# Mutating a minibinder against a PilZ domain-containing protein

The target is a PilZ domain-containing protein from Bacillales.

Target sequence: MSHINKRSSFRLNLQIPLSALFKIIGIKNKAADTKHSKIMIKDISAGGIRIHTPLNLPMDMNLLLEFTFLLFHQEMKVLGVIKRKMTLDTTLYEYGIEFSIADPLVEQQLIRHLIQLSTRLKDTKMLANCSFCSDEDIADILSTTYEIT

Starting binder sequence: SYDPFAEKKLLELITDIYEEIEKMQDKGDPSLEQEVRDYIFILALLVDDFEDRFPGSPAVEEVKEMLKRVLRQ

Co-folded model of the target and the binder:
């Protein structure tokens, strides 16, 4: 039995966010392949992530998202769907993302990385083998816009 | 490499989103204004991706015109 939806005991709040690339690979159950956008991961668990981005994503289009981020030199590529959306201010949104992980080996790998991360966050400033945001990353993410002309 | 099946599928998706926007705009219901803006944002992303992936397609001008039409509303 997969533990994909057990989130509470392994949700890590990140003092410095992880950067991730995301793209939309499904819209209304049809395949898509958008460009990547960089976003901030504010907390993470085996079941999902809380992200911040200026990008205004609709809740009613069955968006399927692909997230790519680095943990301990390993690229994690995980699919997810938007479960909640909150406006933080006029230019920033928070999304709760539920992961959709079909392969239990990927789920186990993610859990192992999260346990390892939890033991290392208190002992170090920043782990170079994980994609924690630099100040420049945060500034770039927060300035992301799409111009409509 | 060019994939005409992918072009057709993306064009169909763009057209579907465009038509949904027009339906909402035709109602003239102020309570739909945010939903329309959200859909237009997705349409703009898809039009940008279409032009980026299929720049020589004769449909590029068609999809750009769809976006312009919904923005004029």
């Amino acid at each position: 039995m997969s533990h994909i939806n057990k989130r509470s005991s392994f949700r890590l709040n990140l003092q410095i966010p992880l950067s991730a690339l995301f793209k939309i690979i499904g819209i209304k159950n049809k395949a898509a392949d958008t460009k990547h956008s960089k976003i901030m991961i504010k907390d993470i668990s085996a079941g999902g992530i809380r992200i911040h981005t200026p990008l205004n994503l609709p809740m009613d289009m069955n968006l399927l998202l692909e997230f790519t981020f680095l943990l301990f030199h390993q690229e994690m590529k995980v699919l997810g769907v938007i479960k909640r959306k909150m406006t933080l201010d006029t230019t920033l949104y928070e999304y709760g993302i539920e992961f959709s992980i079909a392969d239990p080996l990927v789920e186990q790998q993610l859990i192992r990385h999260l346990i390892q991360l939890s033991t290392r966050l208190k002992d170090t400033k920043m782990l170079a083998n994980c994609s924690f945001c630099s100040d420049e990353d945060i500034a770039d993410i927060l300035s992301t816009t799409y111009e409509i002309t | 490499s060019y994939d005409p099946f992918a072009e057709k599928k993306l064009l169909e998706l763009i057209t579907d989103i465009y038509e949904e926007i027009e339906k909402m705009q035709d109602k003239g219901d102020p309570s739909l204004e945010q939903e329309v803006r959200d859909y237009i944002f997705i349409l703009a992303l898809l039009v940008d991706d279409f032009e980026d992936r299929f720049p020589g397609s004769p449909a590029v001008e068609e999809v750009k015109e769809m976006l312009k039409r919904v923005l004029r509303q």

All structures and outcomes here are computed predictions, and none has been tested experimentally.

Variant 1. Leu45→Met changes a residue in the binder's second helix that rests against the target's Tyr146. The variant is expected to bind about as well as the starting design, which remains the reference, meaning the best design so far. Methionine keeps the Tyr146 contact and also reaches the target's Ile24, but exchanging one flexible hydrophobic side chain for another seems to gain little.

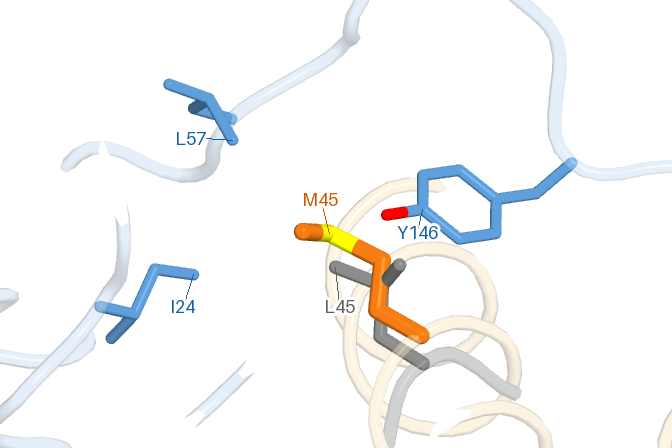
Close-up of Leu45→Met with target residues Ile24, Leu57 and Tyr146, showing the old side chain in gray, the new one in orange and the target's residues in blue. In every panel, a dashed line is a polar contact in that particular model; the discussion ignores those that don't recur across predictions.

Variant 2. Leu13→Ile alters the binder's first helix, where leucine lies against the target's Lys30. The prediction is a weaker binder, so the reference stands. The variant cannot be placed on the target with confidence. Isoleucine branches closer to the backbone and may fit less well beside the lysine.

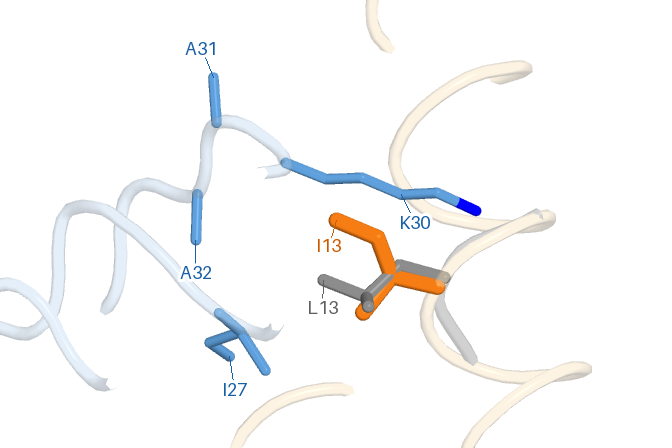
Leu13→Ile beside the target's Ile27, Lys30, Ala31 and Ala32.

Variant 3. Gln34→Ser shortens a second-helix residue that only grazes the target's Asn56. Predicted binding is essentially unchanged, and the mutation is not kept. Serine makes no lasting contact with the target, which suggests that the glutamine contributes little.

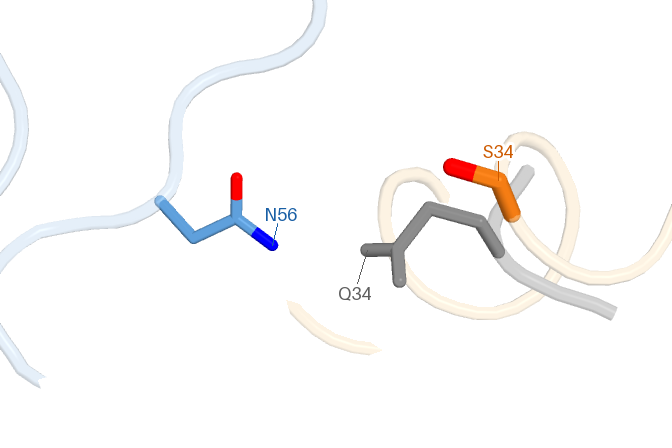
Gln34→Ser with the target's Asn56.

Variant 4. Asp49→His replaces a second-helix acid that sits against the target's Thr34. This variant is expected to be a weaker binder and is set aside. No reliable bound arrangement emerges. Histidine is bulkier and lacks the negative charge, and either difference could matter next to the target's Lys35.

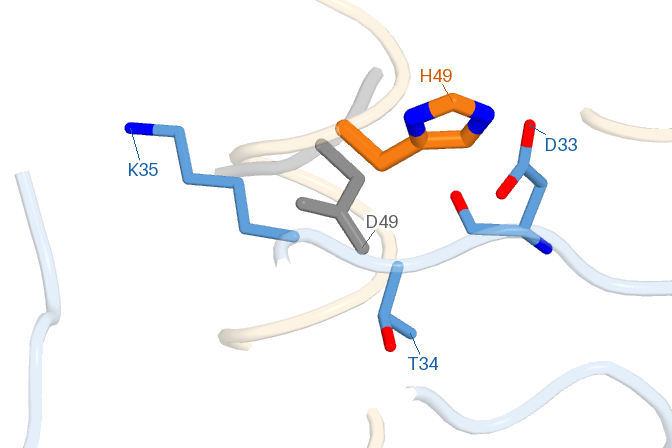
Asp49→His near target residues Asp33, Thr34 and Lys35.

Variant 5. Glu20→Ile changes a first-helix residue that forms a salt bridge with the target's Lys28. Weaker binding is predicted, and Glu20 stays. The modelled complex is too uncertain to show new contacts, but isoleucine cannot pair with a positive charge, so losing the bridge is a plausible cause.

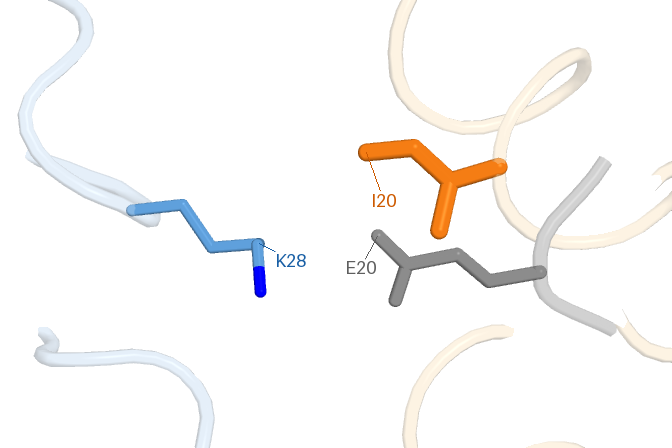
Glu20→Ile with the target's Lys28.

Variant 6. Leu13→Phe puts an aromatic ring in place of the leucine that touches the target's Lys30. The result is expected to be a weaker binder than the reference and is dropped. As with isoleucine, its position on the target is uncertain. Both replacements are hydrophobic, so leucine's particular shape probably matters here.

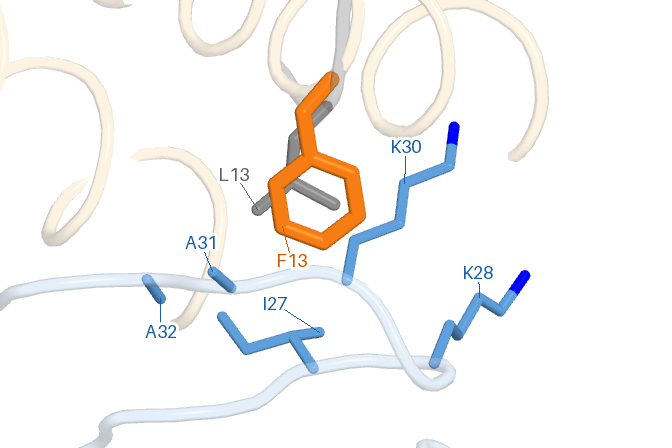
Leu13→Phe among target residues Ile27, Lys28, Lys30, Ala31 and Ala32.

Variant 7. Leu45→Tyr returns to the leucine that contacts the target's Tyr146. This variant is expected to be a much stronger binder and becomes the reference. Tyrosine packs against the target's Ile24, Thr34, Leu55 and Tyr146 and forms a hydrogen bond with Ser37. A broad ring with a polar tip probably fills this site in a way that leucine and methionine cannot.

Other contacts shift too. Binder Tyr39 gains a hydrogen bond to target Lys28, and binder Asp49 now lies against Lys35. The binder's Ile17 and Asp52 stop packing against target Met61 and Lys35, respectively, while its Asp38 loses a hydrogen bond to Asn56 and comes close to the like-charged Asp60.

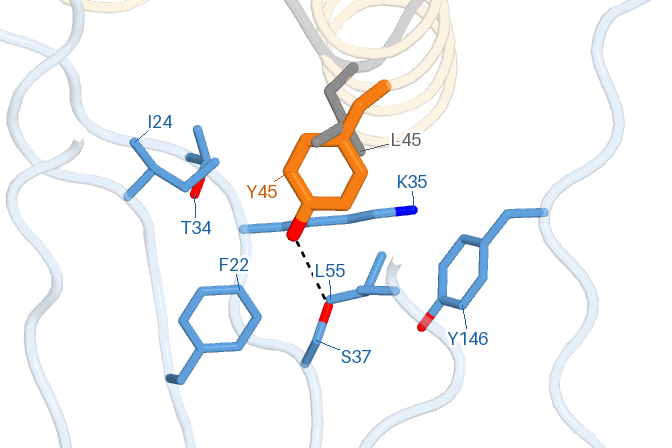
Leu45→Tyr with target residues Phe22, Ile24, Thr34, Lys35, Ser37, Leu55 and Tyr146.

Variant 8. Ile42→Val trims one carbon from a second-helix residue that packs against the target's Pro58 and Met61. The new Tyr45 reference is predicted to bind more strongly than this variant, so Ile42 stays. Valine touches the same two residues, and the list of partners therefore does not explain the loss. It may simply fill the hydrophobic space less completely.

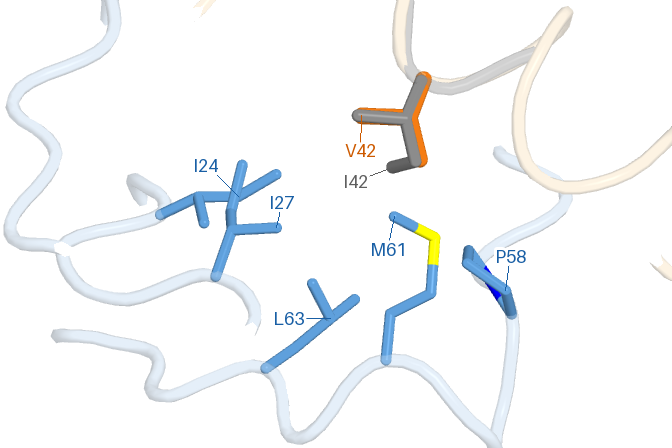
Ile42→Val with the target's Ile24, Ile27, Pro58, Met61 and Leu63.

Variant 9. Ala44→Phe enlarges a second-helix residue whose methyl group touches the target's Ile148. A stronger binder is expected, and Phe44 joins Tyr45 in the reference. The ring spreads across Tyr146, Glu147 and Ile148 near the target's C-terminus, probably burying surface that alanine leaves open. Binder Glu35 also no longer sits close to the target's Asp60, which may ease some repulsion.

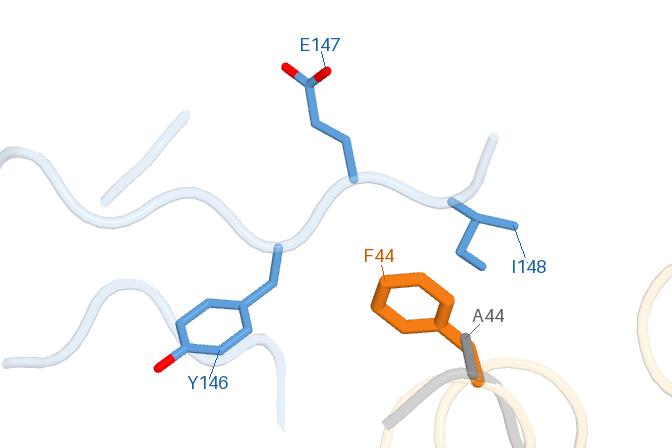
Ala44→Phe alongside target residues Tyr146, Glu147 and Ile148.

Variant 10. Asp49→His is now made in the reference carrying Phe44 and Tyr45, where the aspartate touches the target's Thr34 and Lys35 and hydrogen-bonds to the Lys35 backbone. The variant is expected to be a much weaker binder and is discarded. Again there is no dependable model of the complex. Histidine likely disrupts a close polar fit that suits a small acid.

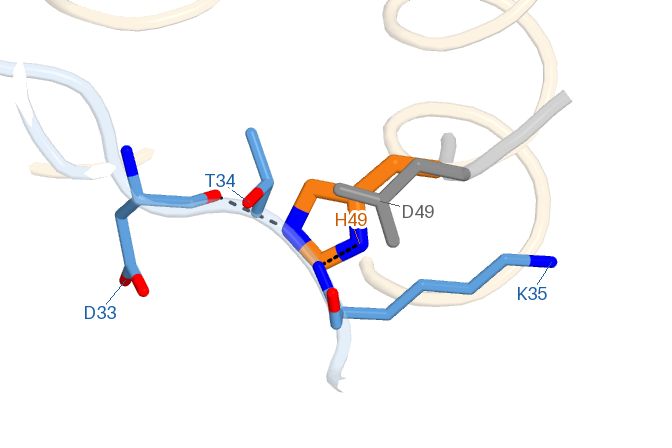
Asp49→His in the Phe44 and Tyr45 background, with the target's Asp33, Thr34 and Lys35.

Variant 11. Arg53→Trp replaces a second-helix arginine that hydrogen-bonds to the backbone of the target's Asp33. Predicted binding falls sharply, so Arg53 is retained. The variant finds no well-defined place on the target. A rigid, uncharged indole is probably a poor substitute for arginine's long reach and several hydrogen-bond donors.

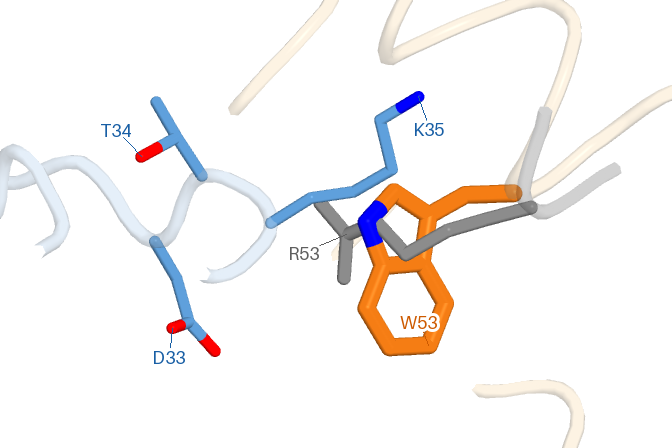
Arg53→Trp near target residues Asp33, Thr34 and Lys35.

Variant 12. Asp38→Glu lengthens a second-helix acid that touches the target's Pro58 and lies near its negatively charged Asp60. A much weaker binder is predicted, leaving the reference unchanged. Glutamate keeps the Pro58 contact and makes a salt bridge with target Lys85, and binder Tyr45 gains a hydrogen bond to the Lys35 backbone. However, binder Glu35 approaches Asp60 again, binder Leu13 loses target Lys30 and Ala32, and binder Asp16 stops packing against Lys30. The longer side chain may shift the binder enough to loosen its first helix, outweighing the new bonds.

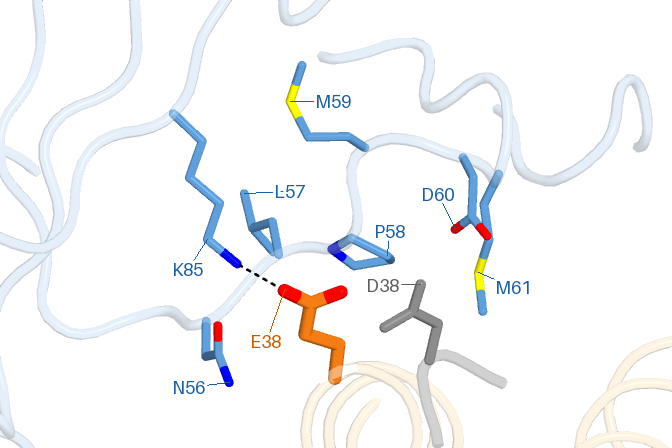
Asp38→Glu with the target's Asn56, Pro58, Asp60, Met61 and Lys85.

Variant 13. Asp38→Phe removes the charge from the same residue, next to the target's Pro58 and Asp60. This too is expected to be a much weaker binder, and it is not adopted. Phenylalanine still touches Pro58 and avoids the like-charge pairing, so the contacts do not account for the result. Since both replacements are larger than aspartate, space may be limited here.

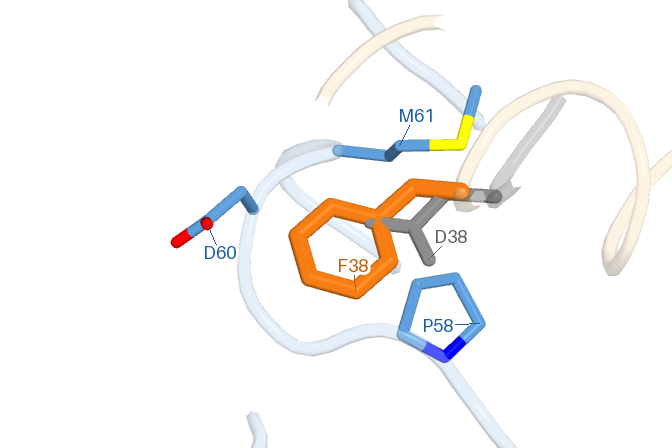
Asp38→Phe beside target residues Pro58, Asp60 and Met61.

Variant 14. Ile42→Leu keeps the size but moves the branch of the side chain that rests on the target's Pro58 and Met61. The variant is expected to bind far more weakly and goes no further. Leucine holds Met61 but trades Pro58 for the target's Ile27. Packing of binder Leu13 on target Lys30 and of binder Tyr39 on target Lys28 is also lost. Together with valine, this suggests that the site needs both the volume and the shape of isoleucine.

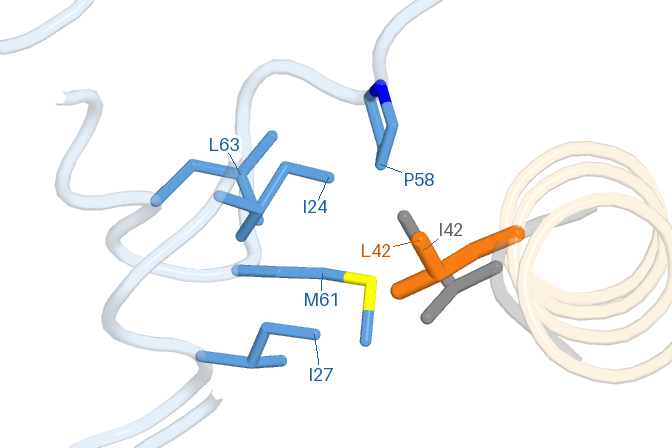
Ile42→Leu with the target's Ile24, Ile27, Pro58, Met61 and Leu63.

Variant 15. Leu46→Trp enlarges a second-helix residue in contact with the target's Ile27. The expectation is a much weaker binder, so Leu46 remains. No trustworthy binding geometry is found. Tryptophan may be too large to fit against this target loop.

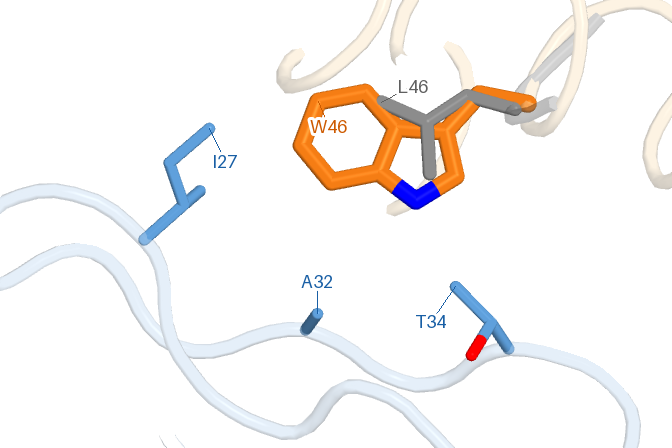
Leu46→Trp near target residues Ile27, Ala32 and Thr34.

Variant 16. Asp49→Gln puts a neutral amide in place of the acid that touches the target's Thr34 and Lys35 and bonds to the Lys35 backbone. Much weaker binding is predicted, and the mutation is left behind. Like the histidine variants, it cannot be positioned reliably. The ability to form hydrogen bonds is apparently not enough, and aspartate's short length, its charge or both seem to be needed.

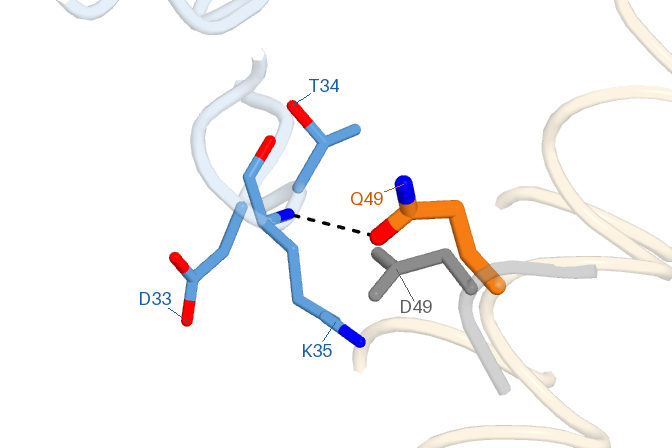
Asp49→Gln with the target's Asp33, Thr34 and Lys35.

Variant 17. Asp16→Thr changes a first-helix residue that both packs against the target's Lys30 and forms a salt bridge with it. This variant is expected to be a weaker binder, and the reference holds. Threonine still touches Lys30 but cannot make the bridge. Binder Leu13 also loses Lys30, and binder Glu35 moves near target Asp60. The charge pair probably helps hold the lysine against the first helix.

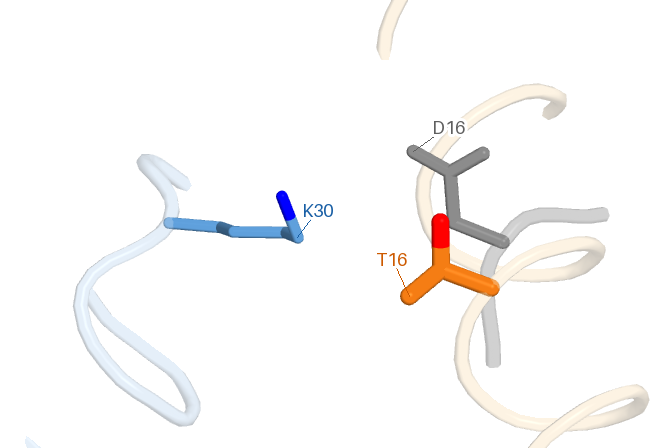
Asp16→Thr beside the target's Lys30.

Variant 18. Tyr45→Gln replaces the binder ring that contacts the target's Ile24, Thr34, Leu55 and Tyr146 and hydrogen-bonds to Ser37. The prediction is a far weaker binder, so Tyr45 stays. The placement of the binder becomes uncertain. Glutamine offers a polar tip without the ring, supporting the idea that broad packing is much of tyrosine's value here.

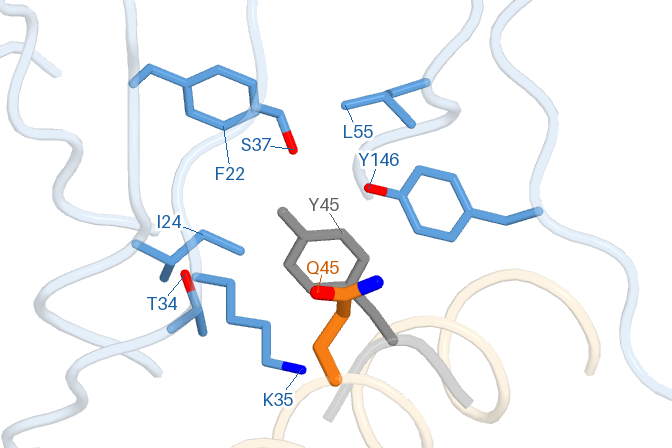
Tyr45→Gln with target residues Phe22, Ile24, Thr34, Lys35, Ser37, Leu55 and Tyr146.

Variant 19. Phe41→Trp enlarges a second-helix ring that packs against the target's Leu55, Asn56 and Tyr146. The variant is expected to be a stronger binder and becomes the reference. Tryptophan gives up Tyr146 but covers Leu55, Asn56, Leu57, Pro58 and Ile148, and it hydrogen-bonds to the Asn56 backbone. Binder Asp38 also gains contact with target Met61, and binder Ile42 with target Ile27. The wider ring and its NH donor, which phenylalanine lacks, likely explain the gain.

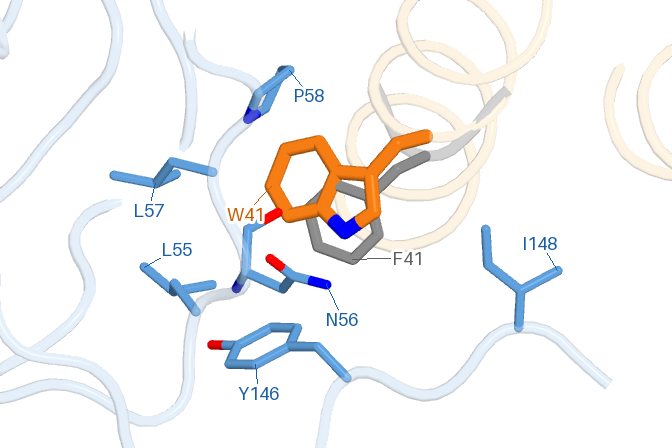
Phe41→Trp with the target's Leu55, Asn56, Leu57, Pro58, Tyr146 and Ile148.

The best design overall carries Phe41→Trp + Ala44→Phe + Leu45→Tyr. It is expected to be a much stronger binder than the starting design, and its interface is modelled with confidence.

Final binder sequence: SYDPFAEKKLLELITDIYEEIEKMQDKGDPSLEQEVRDYIWILFYLVDDFEDRFPGSPAVEEVKEMLKRVLRQ

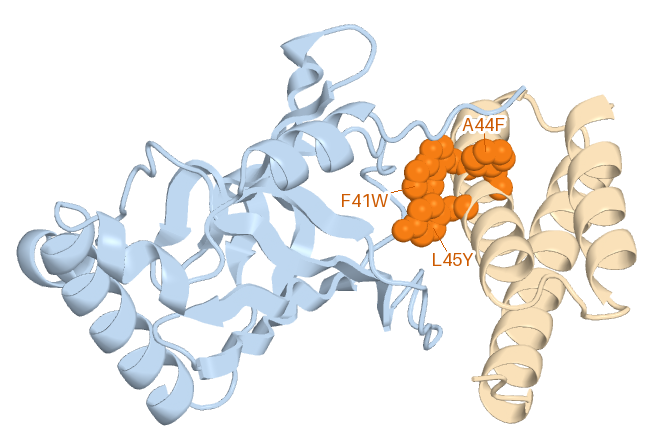
The whole final complex, with the target in pale blue, the binder in pale orange and the side chains that differ from the start as orange spheres.

For this target, the predictions favor a cluster of aromatic residues on the binder's second helix. Tyrosine at position 45 gives the largest predicted gain, packing among the target's Ile24, Thr34, Leu55 and Tyr146 while bonding to Ser37. Tryptophan at 41 covers the target loop from Leu55 to Pro58, and phenylalanine at 44 covers Tyr146 to Ile148. At 41 and 45, the favored ring also supplies a hydrogen bond.

Around this cluster, the predictions favor keeping the binder's aliphatic residues: Ile42 against target Ile27, Pro58 and Met61, Leu13 against Lys30 and Ala32, and Leu46, where tryptophan fares poorly. They also favor charged partners for the target's lysine-rich loop. Binder Asp16 pairs with Lys30, Asp49 bonds to the Lys35 backbone, and Arg53 bonds to the Asp33 backbone. Binder Asp48 and Asp52 form salt bridges with Lys35, though neither is tested by mutation. Target Lys28 pairs with binder Glu20 in the starting design and with Glu35 in the final one.

The changes to avoid, according to the predictions, are removing the binder's charges at 16, 20, 49 or 53, reshaping Leu13 or Ile42, giving up the ring at 45, and adding bulk at 38 or 46. Binder Asp38 is preferred to both replacements tried despite lying near the target's Asp60, so a new salt bridge or a relieved repulsion is not enough by itself to predict stronger binding.